# Shaping a nanobody for a Closterium LYR protein

The target is the Complex 1 LYR protein domain-containing protein from an unclassified member of the Closterium peracerosum-strigosum-littorale complex.

Target sequence: MPPPAPAQVLSLYRTLLREARRFQNYNIRHYAARRIHEGFAENRGMADPVKVEAAYEEGVRSLAVVRRQVVVCNMYAAPQPSVMEVDQPMARHSS

Starting nanobody, numbered sequentially along the chain: QVQLVESGGGLVQAGGSLRLSCTASGYISEIDIMAWYRQAPGKERELVAAILRGGGTLYADSVKGRFTISRDNTKNTVSLQMDSLKPEDTAVYYCNAFNADEEYGLLEDFWGQGTQVTVSS

The predicted pose of the binder on its target:
């Protein structure tokens, strides 16, 4: 498959940031935003089309993860968990 | 309220260079994305280059290797160095800023008024 256009990459990044803002917990919200910024910065200077496409596909998978985690984390009106625990709350409700 | 002020456009011969600058004014934390778009007559606005928090950059294929985007986070200023200009680079260039980290939960795109770049053959 051809590598994603720069505009598609930018749109994904904007979408990730918008979804991360949906976390109600302040610390989780800021951690998610920071991870998104750091993840994209790690791909700085990437010129190889195969690597660019792989990074984009990983970003798309991350978007799906973030959307699911937002729903789950907001359902759990839980105490402030450690940032490492945020990556694990899955499917604890019947729906 | 955030405002973007662009400068540096003008008329230049093919093969020449221009440097565009854009400063975000008003109260705002560090901006997540600063970008340049362009729109030629009869065409849709298209992404030229973007720079992200943390330094990542994106370039349209048509400008890669000729244009360089850079940012001064202390002044919320983004610049676009445009070298080896071609007549097809003629367009209105727009500065864009996006910040998802707005403290009050607002997600906004901010746009400048645009600056004309004309490259004569």
């Amino acid at each position: 498959m051809p590598p994603p256009a720069p505009a598609q990459v930018l749109s994904l990044y904007r979408t990730l940031l918008r979804e991360a803002r949906r976390f109600q917990n302040y610390n989780i919200r800021h951690y998610a935003a920071r991870r998104i910024h750091e993840g994209f910065a790690e791909n700085r200077g990437m010129a190889d089309p195969v690597k660019v496409e792989a990074a984009y596909e990983e970003g798309v998978r991350s978007l799906a993860v973030v959307r699911r985690q937002v729903v789950v984390c907001n359902m759990y009106a839980a105490p402030q968990p450690s940032v490492m625990e945020v990556d694990q709350p899955m499917a604890r409700h019947s729906s | 309220q955030v405002q973007l002020v662009e400068s540096g456009g003008g008329l230049v011969q093919a093969g020449g260079s221009l440097r565009l600058s854009c400063t975000a004014s008003g109260y705002i934390s560090e901006i997540d994305i600063m970008a340049w778009y362009r729109q030629a007559p009869g065409k849709e606005r298209e992404l030229v280059a973007a720079i992200l928090r943390g330094g990542g950059t994106l370039y349209a294929d048509s400008v890669k290797g000729r244009f360089t985007i850079s940012r001064d986070n202390t002044k919320n200023t983004v610049s676009l160095q445009m070298d080896s200009l071609k007549p097809e680079d003629t367009a209105v260039y727009y500065c864009n800023a996006f910040n998802a980290d707005e403290e009050y939960g607002l997600l906004e795109d901010f746009w400048g008024q645009g600056t004309q770049v004309t490259v004569s053959s």

All structures and outcomes here are a model's predictions, plausible but untested by experiment.

## The surface around target L10, R14 and L17

The first design makes two swaps in the starting nanobody, our initial baseline: L58W and L107Y. L58, in CDR2, rests on target V9 and L10, while L107, in CDR3, has no steady partner. Predicted binding is weaker, and the nanobody can no longer be placed with confidence. Tryptophan may be too bulky here, though the tyrosine could share the blame.

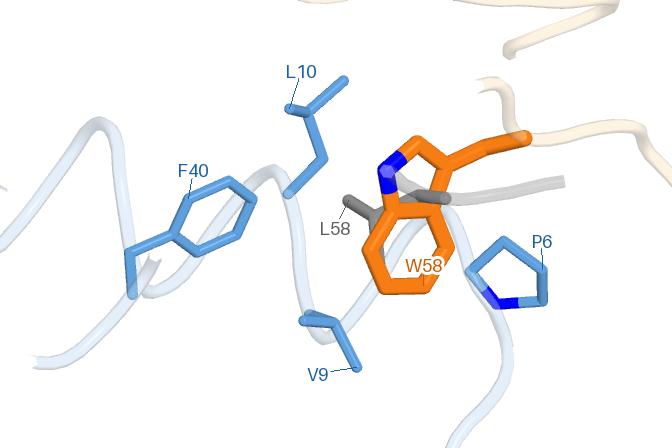
L58W beside target P6, V9, L10 and F40, with the old side chain gray, the new one orange and target residues blue. Only one of the repeated predictions is pictured each time, with dashes for its possible hydrogen bonds; some don't hold up in repeat predictions, and the text doesn't count them.

Next come D32G in CDR1 and L52W in CDR2. D32 touches target L17 and hydrogen-bonds to H37, and L52 lies against target Y13 and F40. The pair is expected to hurt. No reliable pose emerges, so a lost hydrogen bond and crowded aromatic rings are only possible causes.

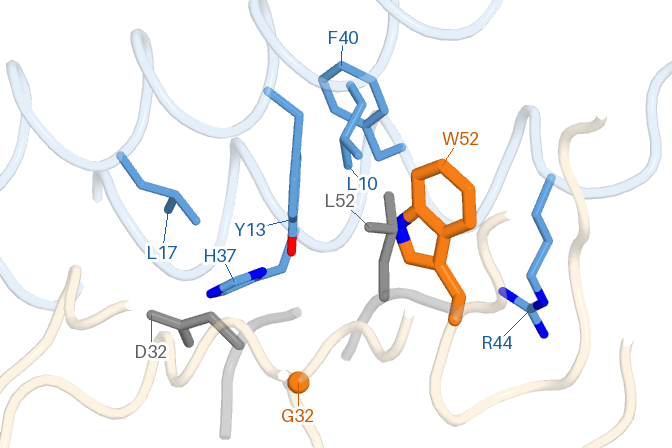
L52W and D32G with target Y13, L17, H37 and F40.

I33W changes a CDR1 residue nestled against target L10, Y13 and R14, while D109Q changes CDR3's salt-bridge partner for target R14 and R18. Predicted binding weakens, again without a trustworthy pose. The large ring may not fit where isoleucine does.

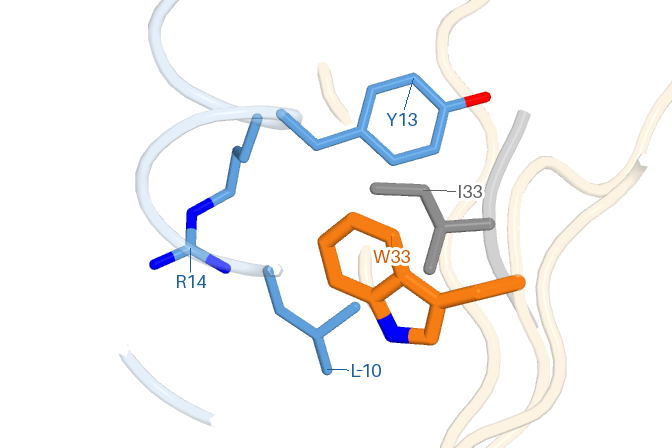
I33W beside target L10, Y13 and R14.

D32K revisits the partner of target L17 and H37, alongside F98N in CDR3, where the phenylalanine covers target R14, L17 and R18. This is expected to hurt badly. The pose is uncertain, but lysine plausibly suits this arginine-rich face poorly, and asparagine offers little of the ring's nonpolar surface.

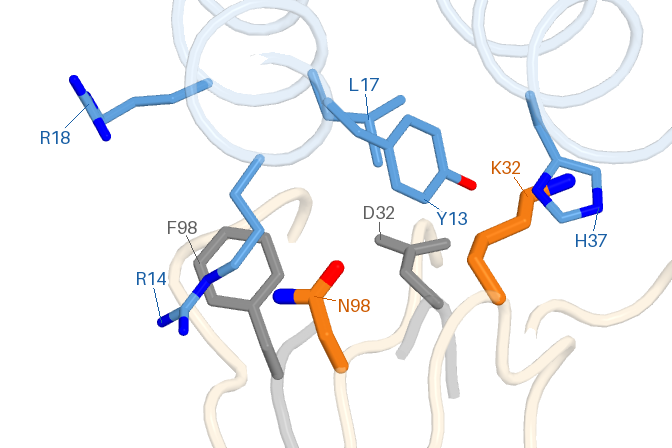
D32K and F98N among target Y13, R14, L17, R18 and H37.

## The CDR2 glycines and the CDR3 flank

G55V and A100S alter a CDR2 glycine that grazes target R44 and a CDR3 alanine resting on target L17 and R21. Predicted binding is about the same, so the baseline stays. V55 reaches target F40 and A41, and its backbone bonds to R44, while S100 keeps alanine's partners. Binder D32 loses target H37, perhaps cancelling the gain.

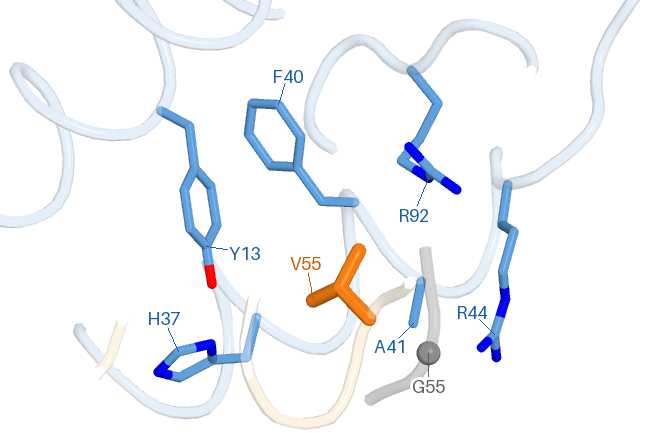
G55V near target H37, F40, A41 and R44.

Within CDR3, G105S replaces a glycine skimming target R21, and D109F replaces the aspartate paired with target R14 and R18. The predicted effect is neutral, and neither swap is kept. S105 finds no partner, but F109 leans on target R14. A new salt bridge from binder D101 to target R21 may offset the lost charge pairing.

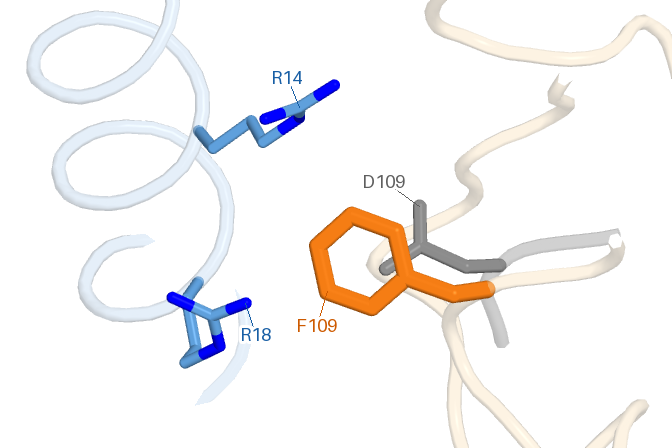
D109F with target R14 and R18.

Another design combines G56M in CDR2 with L107A. G56 only brushes target R44, and L107 makes no lasting contact. Predicted binding is stronger, and both swaps enter the baseline. M56 settles on target F40, while A107 hardly reaches the target. Binder Y37 and R53 gain hydrogen bonds to target R14 and H37, respectively. Covering an aromatic ring with flexible, nonpolar methionine is a likely benefit, although neither swap is tested alone.

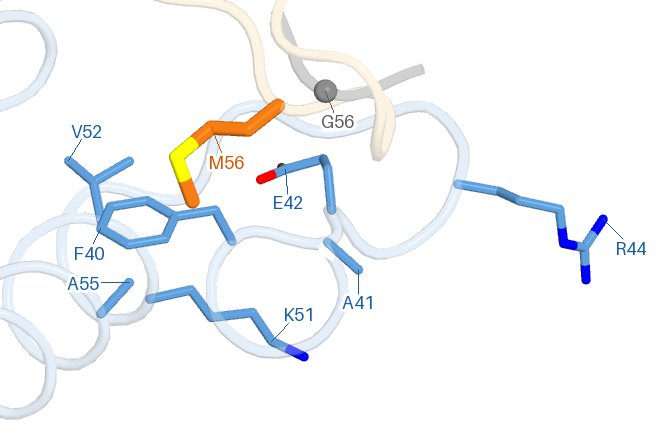
G56M near target F40, R44, V52 and A55.

G54Y and A107R follow. G54 shares a backbone hydrogen bond with target E42, and A107 grazes target R18 and R21. Together they are expected to hurt. Y54 meets target H37 and A41, with a backbone bond to R44, and R107 has no steady contact. Binder Y37 and N96 both lose hydrogen bonds to target R14, suggesting that the local gain comes with a costly shift elsewhere.

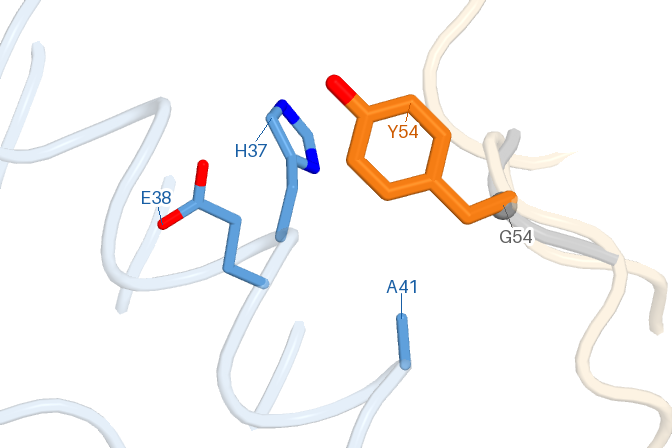
G54Y with target H37, E38 and A41, the old binder overlaid on the new pose.

## The CDR2 strand and the middle of CDR3

L58M changes the leucine on target V9 and L10, and L106R changes a CDR3 leucine just within reach of target R21. The result is weaker predicted binding. M58 adds target P6 and R106 stays peripheral, but binder Y37 loses its bond to target R14. That loss, or repulsion between arginines, may outweigh the added packing.

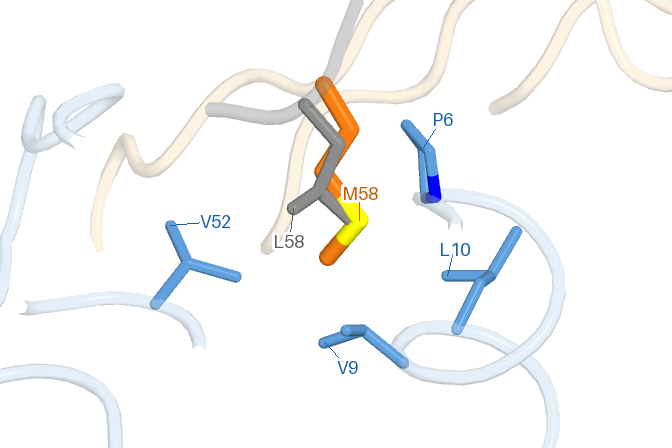
L58M beside target P6, V9, L10 and V52.

E102Q and Y104L both fall in CDR3, where E102 lightly touches target Y26, R29 and H30, and Y104 has no regular partner. This pair is expected to help and joins the baseline. Local contacts do not explain why: Q102 merely brushes target R21, and L104 stays free. Over in CDR2, however, T57 gains hydrogen bonds to the backbone of target G45 and A47.

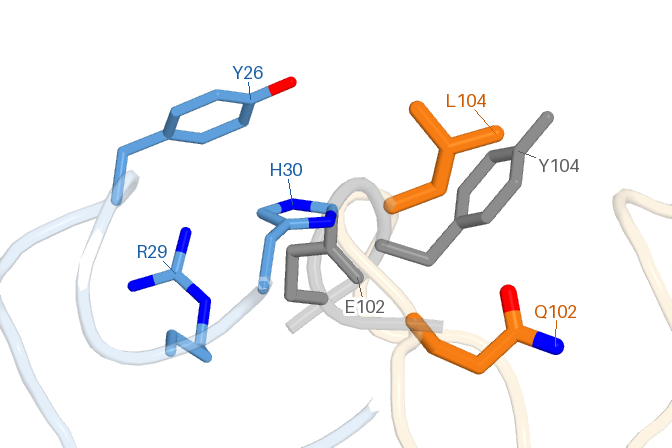
E102Q and Y104L with target Y26, R29 and H30.

Now M56G is paired with A100F. M56 lies on target F40 and V52, while A100 touches target L17 and bonds to R21 through its backbone. Predicted binding is much weaker. F100 spreads across target L17, A20, R21, R29 and A33, but G56 gives up methionine's packing, and binder G54 and T57 lose their bonds to the target backbone. A loosened CDR2 probably costs more than the ring supplies.

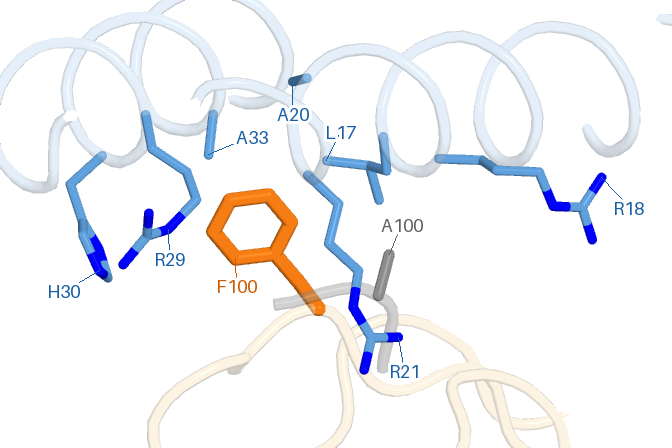
A100F among target L17, A20, R21, R29 and A33.

In CDR2, R53L replaces an arginine lying against target H37, and L58K a leucine touching target V9, L10 and V52. These swaps are expected to hurt considerably. L53 still meets target H37, but K58 retains only target V9, and neighbouring CDR2 contacts fall away. Putting a charge on a nonpolar patch is a likely cause, though losing the arginine may also matter.

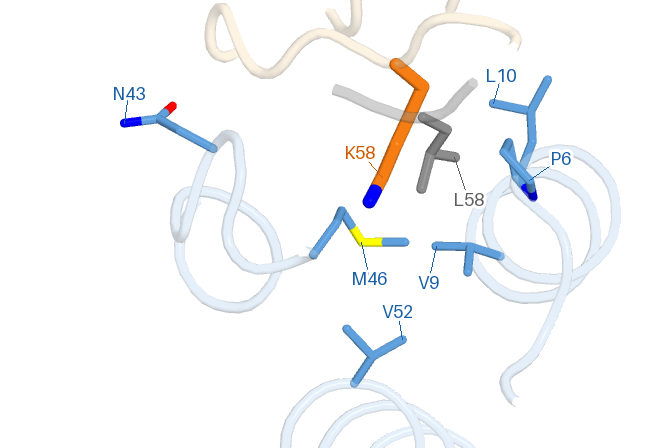
L58K near target P6, V9, L10 and V52.

T57I and L58M change adjacent residues: T57 bonds to the backbone of target G45 and A47, and L58 covers target V9, L10 and V52. Predicted binding strengthens, making this the new baseline. I57 packs against threonine's former partners, M58 adds target P6, and binder M56 extends to target A55. The three side chains seem to form a continuous nonpolar surface. Since L58M also appears in a design predicted to be weaker, its company evidently matters.

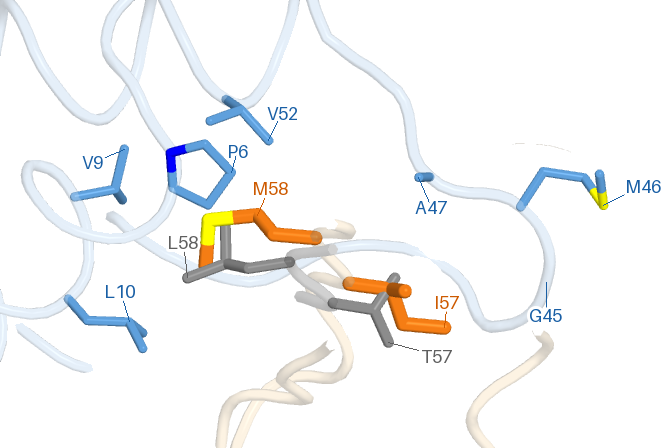
L58M and T57I with target P6, V9, L10, G45, A47 and V52.

## Target R29 to H37 and the neighbouring F40 patch

R53S and L106P replace an arginine that both touches and hydrogen-bonds to target H37, and a leucine grazing target R21. Predicted binding becomes far weaker. S53 bonds to target Y13 instead, P106 remains marginal, and binder M56 and I57 lose some packing. Serine may be too short to stand in for arginine, and proline may also constrain CDR3.

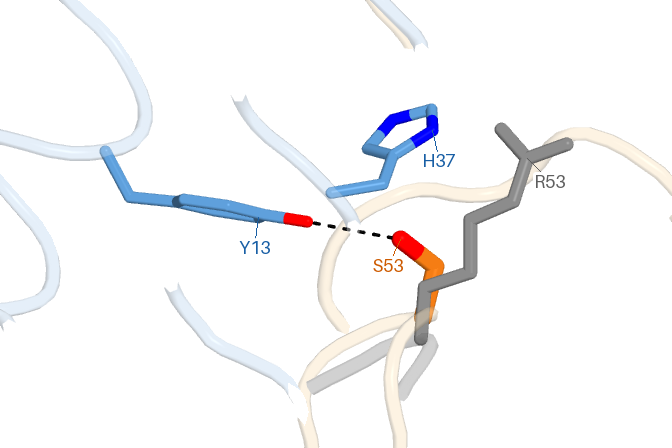
R53S with target Y13 and H37.

Q102F comes with E108Q, also in CDR3. In this baseline, Q102 sits against target R29, H30 and A33, with a backbone bond to R29, while E108 has no steady contact. The combination is expected to hurt. F102 reaches target L17, A20 and R21, and Q108 stays free. Binder M56, I57 and M58 all lose packing, so the gain in CDR3 may come at CDR2's expense.

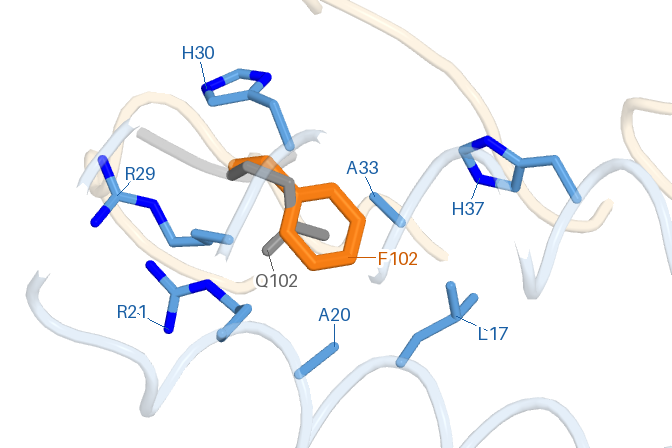
Q102F among target L17, A20, R21, R29, H30 and A33.

G55R and Q102Y change a glycine skimming target E42 and that same glutamine on target R29, H30 and A33. Much weaker binding is predicted. Y102 bonds to the backbone of target L17, while R55 only brushes target R44 and G45. Binder M56 and I57 again lose packing, which may be the cost, along with placing a positive charge near target R44.

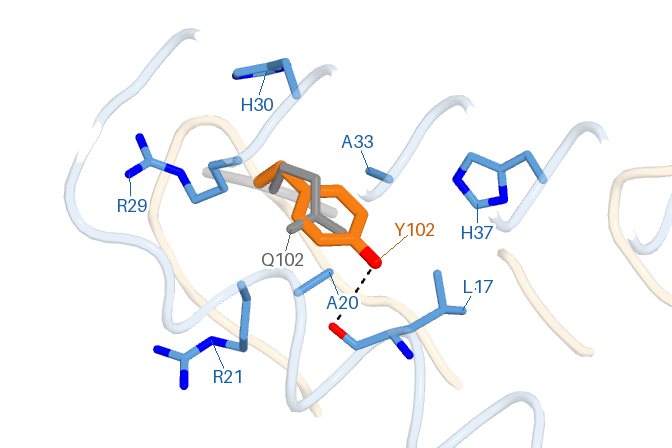
Q102Y among target L17, A20, R21, R29, H30 and A33.

Q102F returns with E103R, replacing the glutamine on target R29, H30 and A33 and a neighbouring glutamate without a stable partner. The swaps are expected to hurt. F102 touches just target R21 and R29, and R103 makes no lasting contact. Glutamine may fit here better than a ring, and the charge reversal may be unwelcome near the target's arginines.

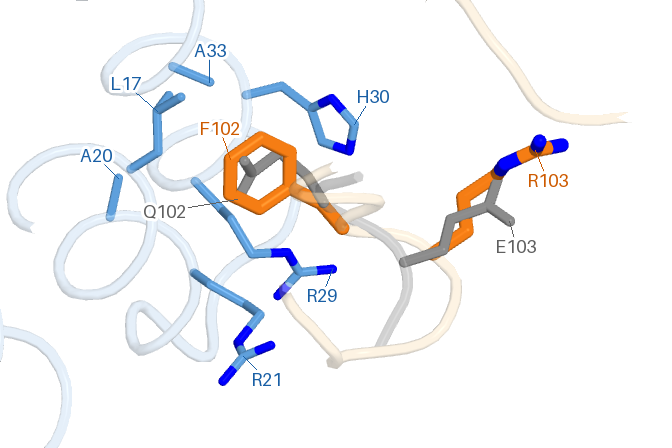
Q102F and E103R near target R21, R29, H30 and A33.

M56K and E108Q alter the methionine spanning target F40, V52 and A55, and a glutamate with no regular partner. Predicted binding weakens sharply. K56 leaves that patch for target R44, Q108 scarcely meets the target, and binder L52 loses target F40. Lysine resembles methionine in length, but its charged tip is probably too costly to bury.

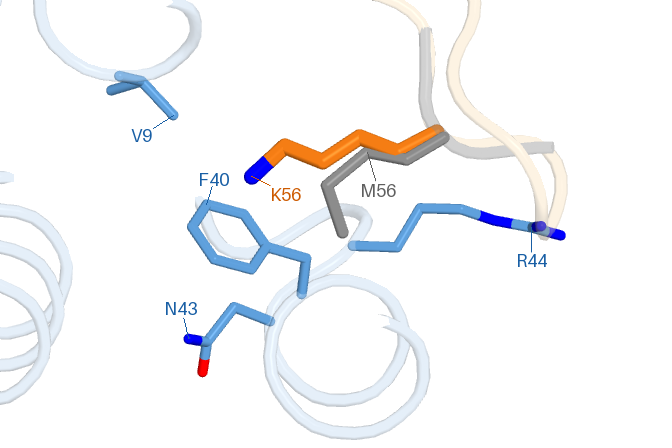
M56K with target V9, F40, N43 and R44, the old binder overlaid on the new pose.

## The whole interface

The best design carries G56M, T57I, L58M, E102Q, Y104L and L107A. Its interface is confidently modelled, and its predicted binding is far stronger than the starting nanobody's.

Final sequence: QVQLVESGGGLVQAGGSLRLSCTASGYISEIDIMAWYRQAPGKERELVAAILRGGMIMYADSVKGRFTISRDNTKNTVSLQMDSLKPEDTAVYYCNAFNADQELGLAEDFWGQGTQVTVSS

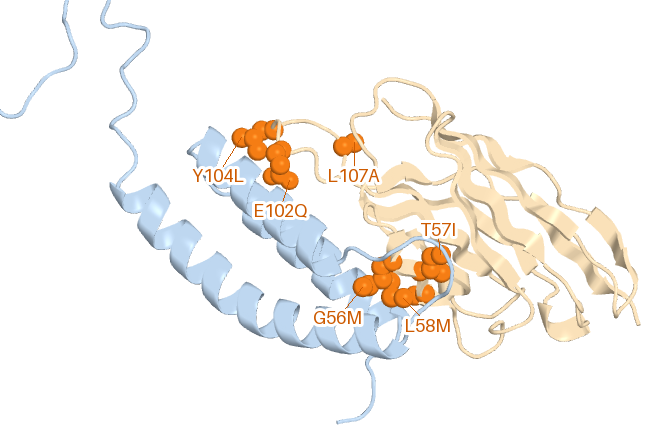
The final complex, with the target pale blue, the binder pale orange and side chains that differ from the start as orange spheres.

The predictions favor a nonpolar CDR2 strand: M56 on target F40, V52 and A55, I57 on target G45 and A47, and M58 on target P6, V9, L10 and V52. Beside it, they favor keeping medium-sized nonpolar I33 and L52 around target Y13, and aromatic F98 over target R14, L17 and R18.

Polar contacts frame this surface. Binder D32 and R53 bond to target H37, the G54 backbone to target E42, and the Q102 backbone to target R29. Binder N96 bonds to target R14, and D109 pairs with target R14 and R18, though that salt bridge appears replaceable.

Because the swaps come in pairs, lessons about single positions remain inferences. Still, the predictions disfavor lysine at binder positions 32, 56 and 58, tryptophan at 33, 52 and 58, shorter replacements for R53, and extra arginines in the loops. They also disfavor aromatic rings at 54, 100 and 102, where new local contacts often coincide with a looser fit elsewhere.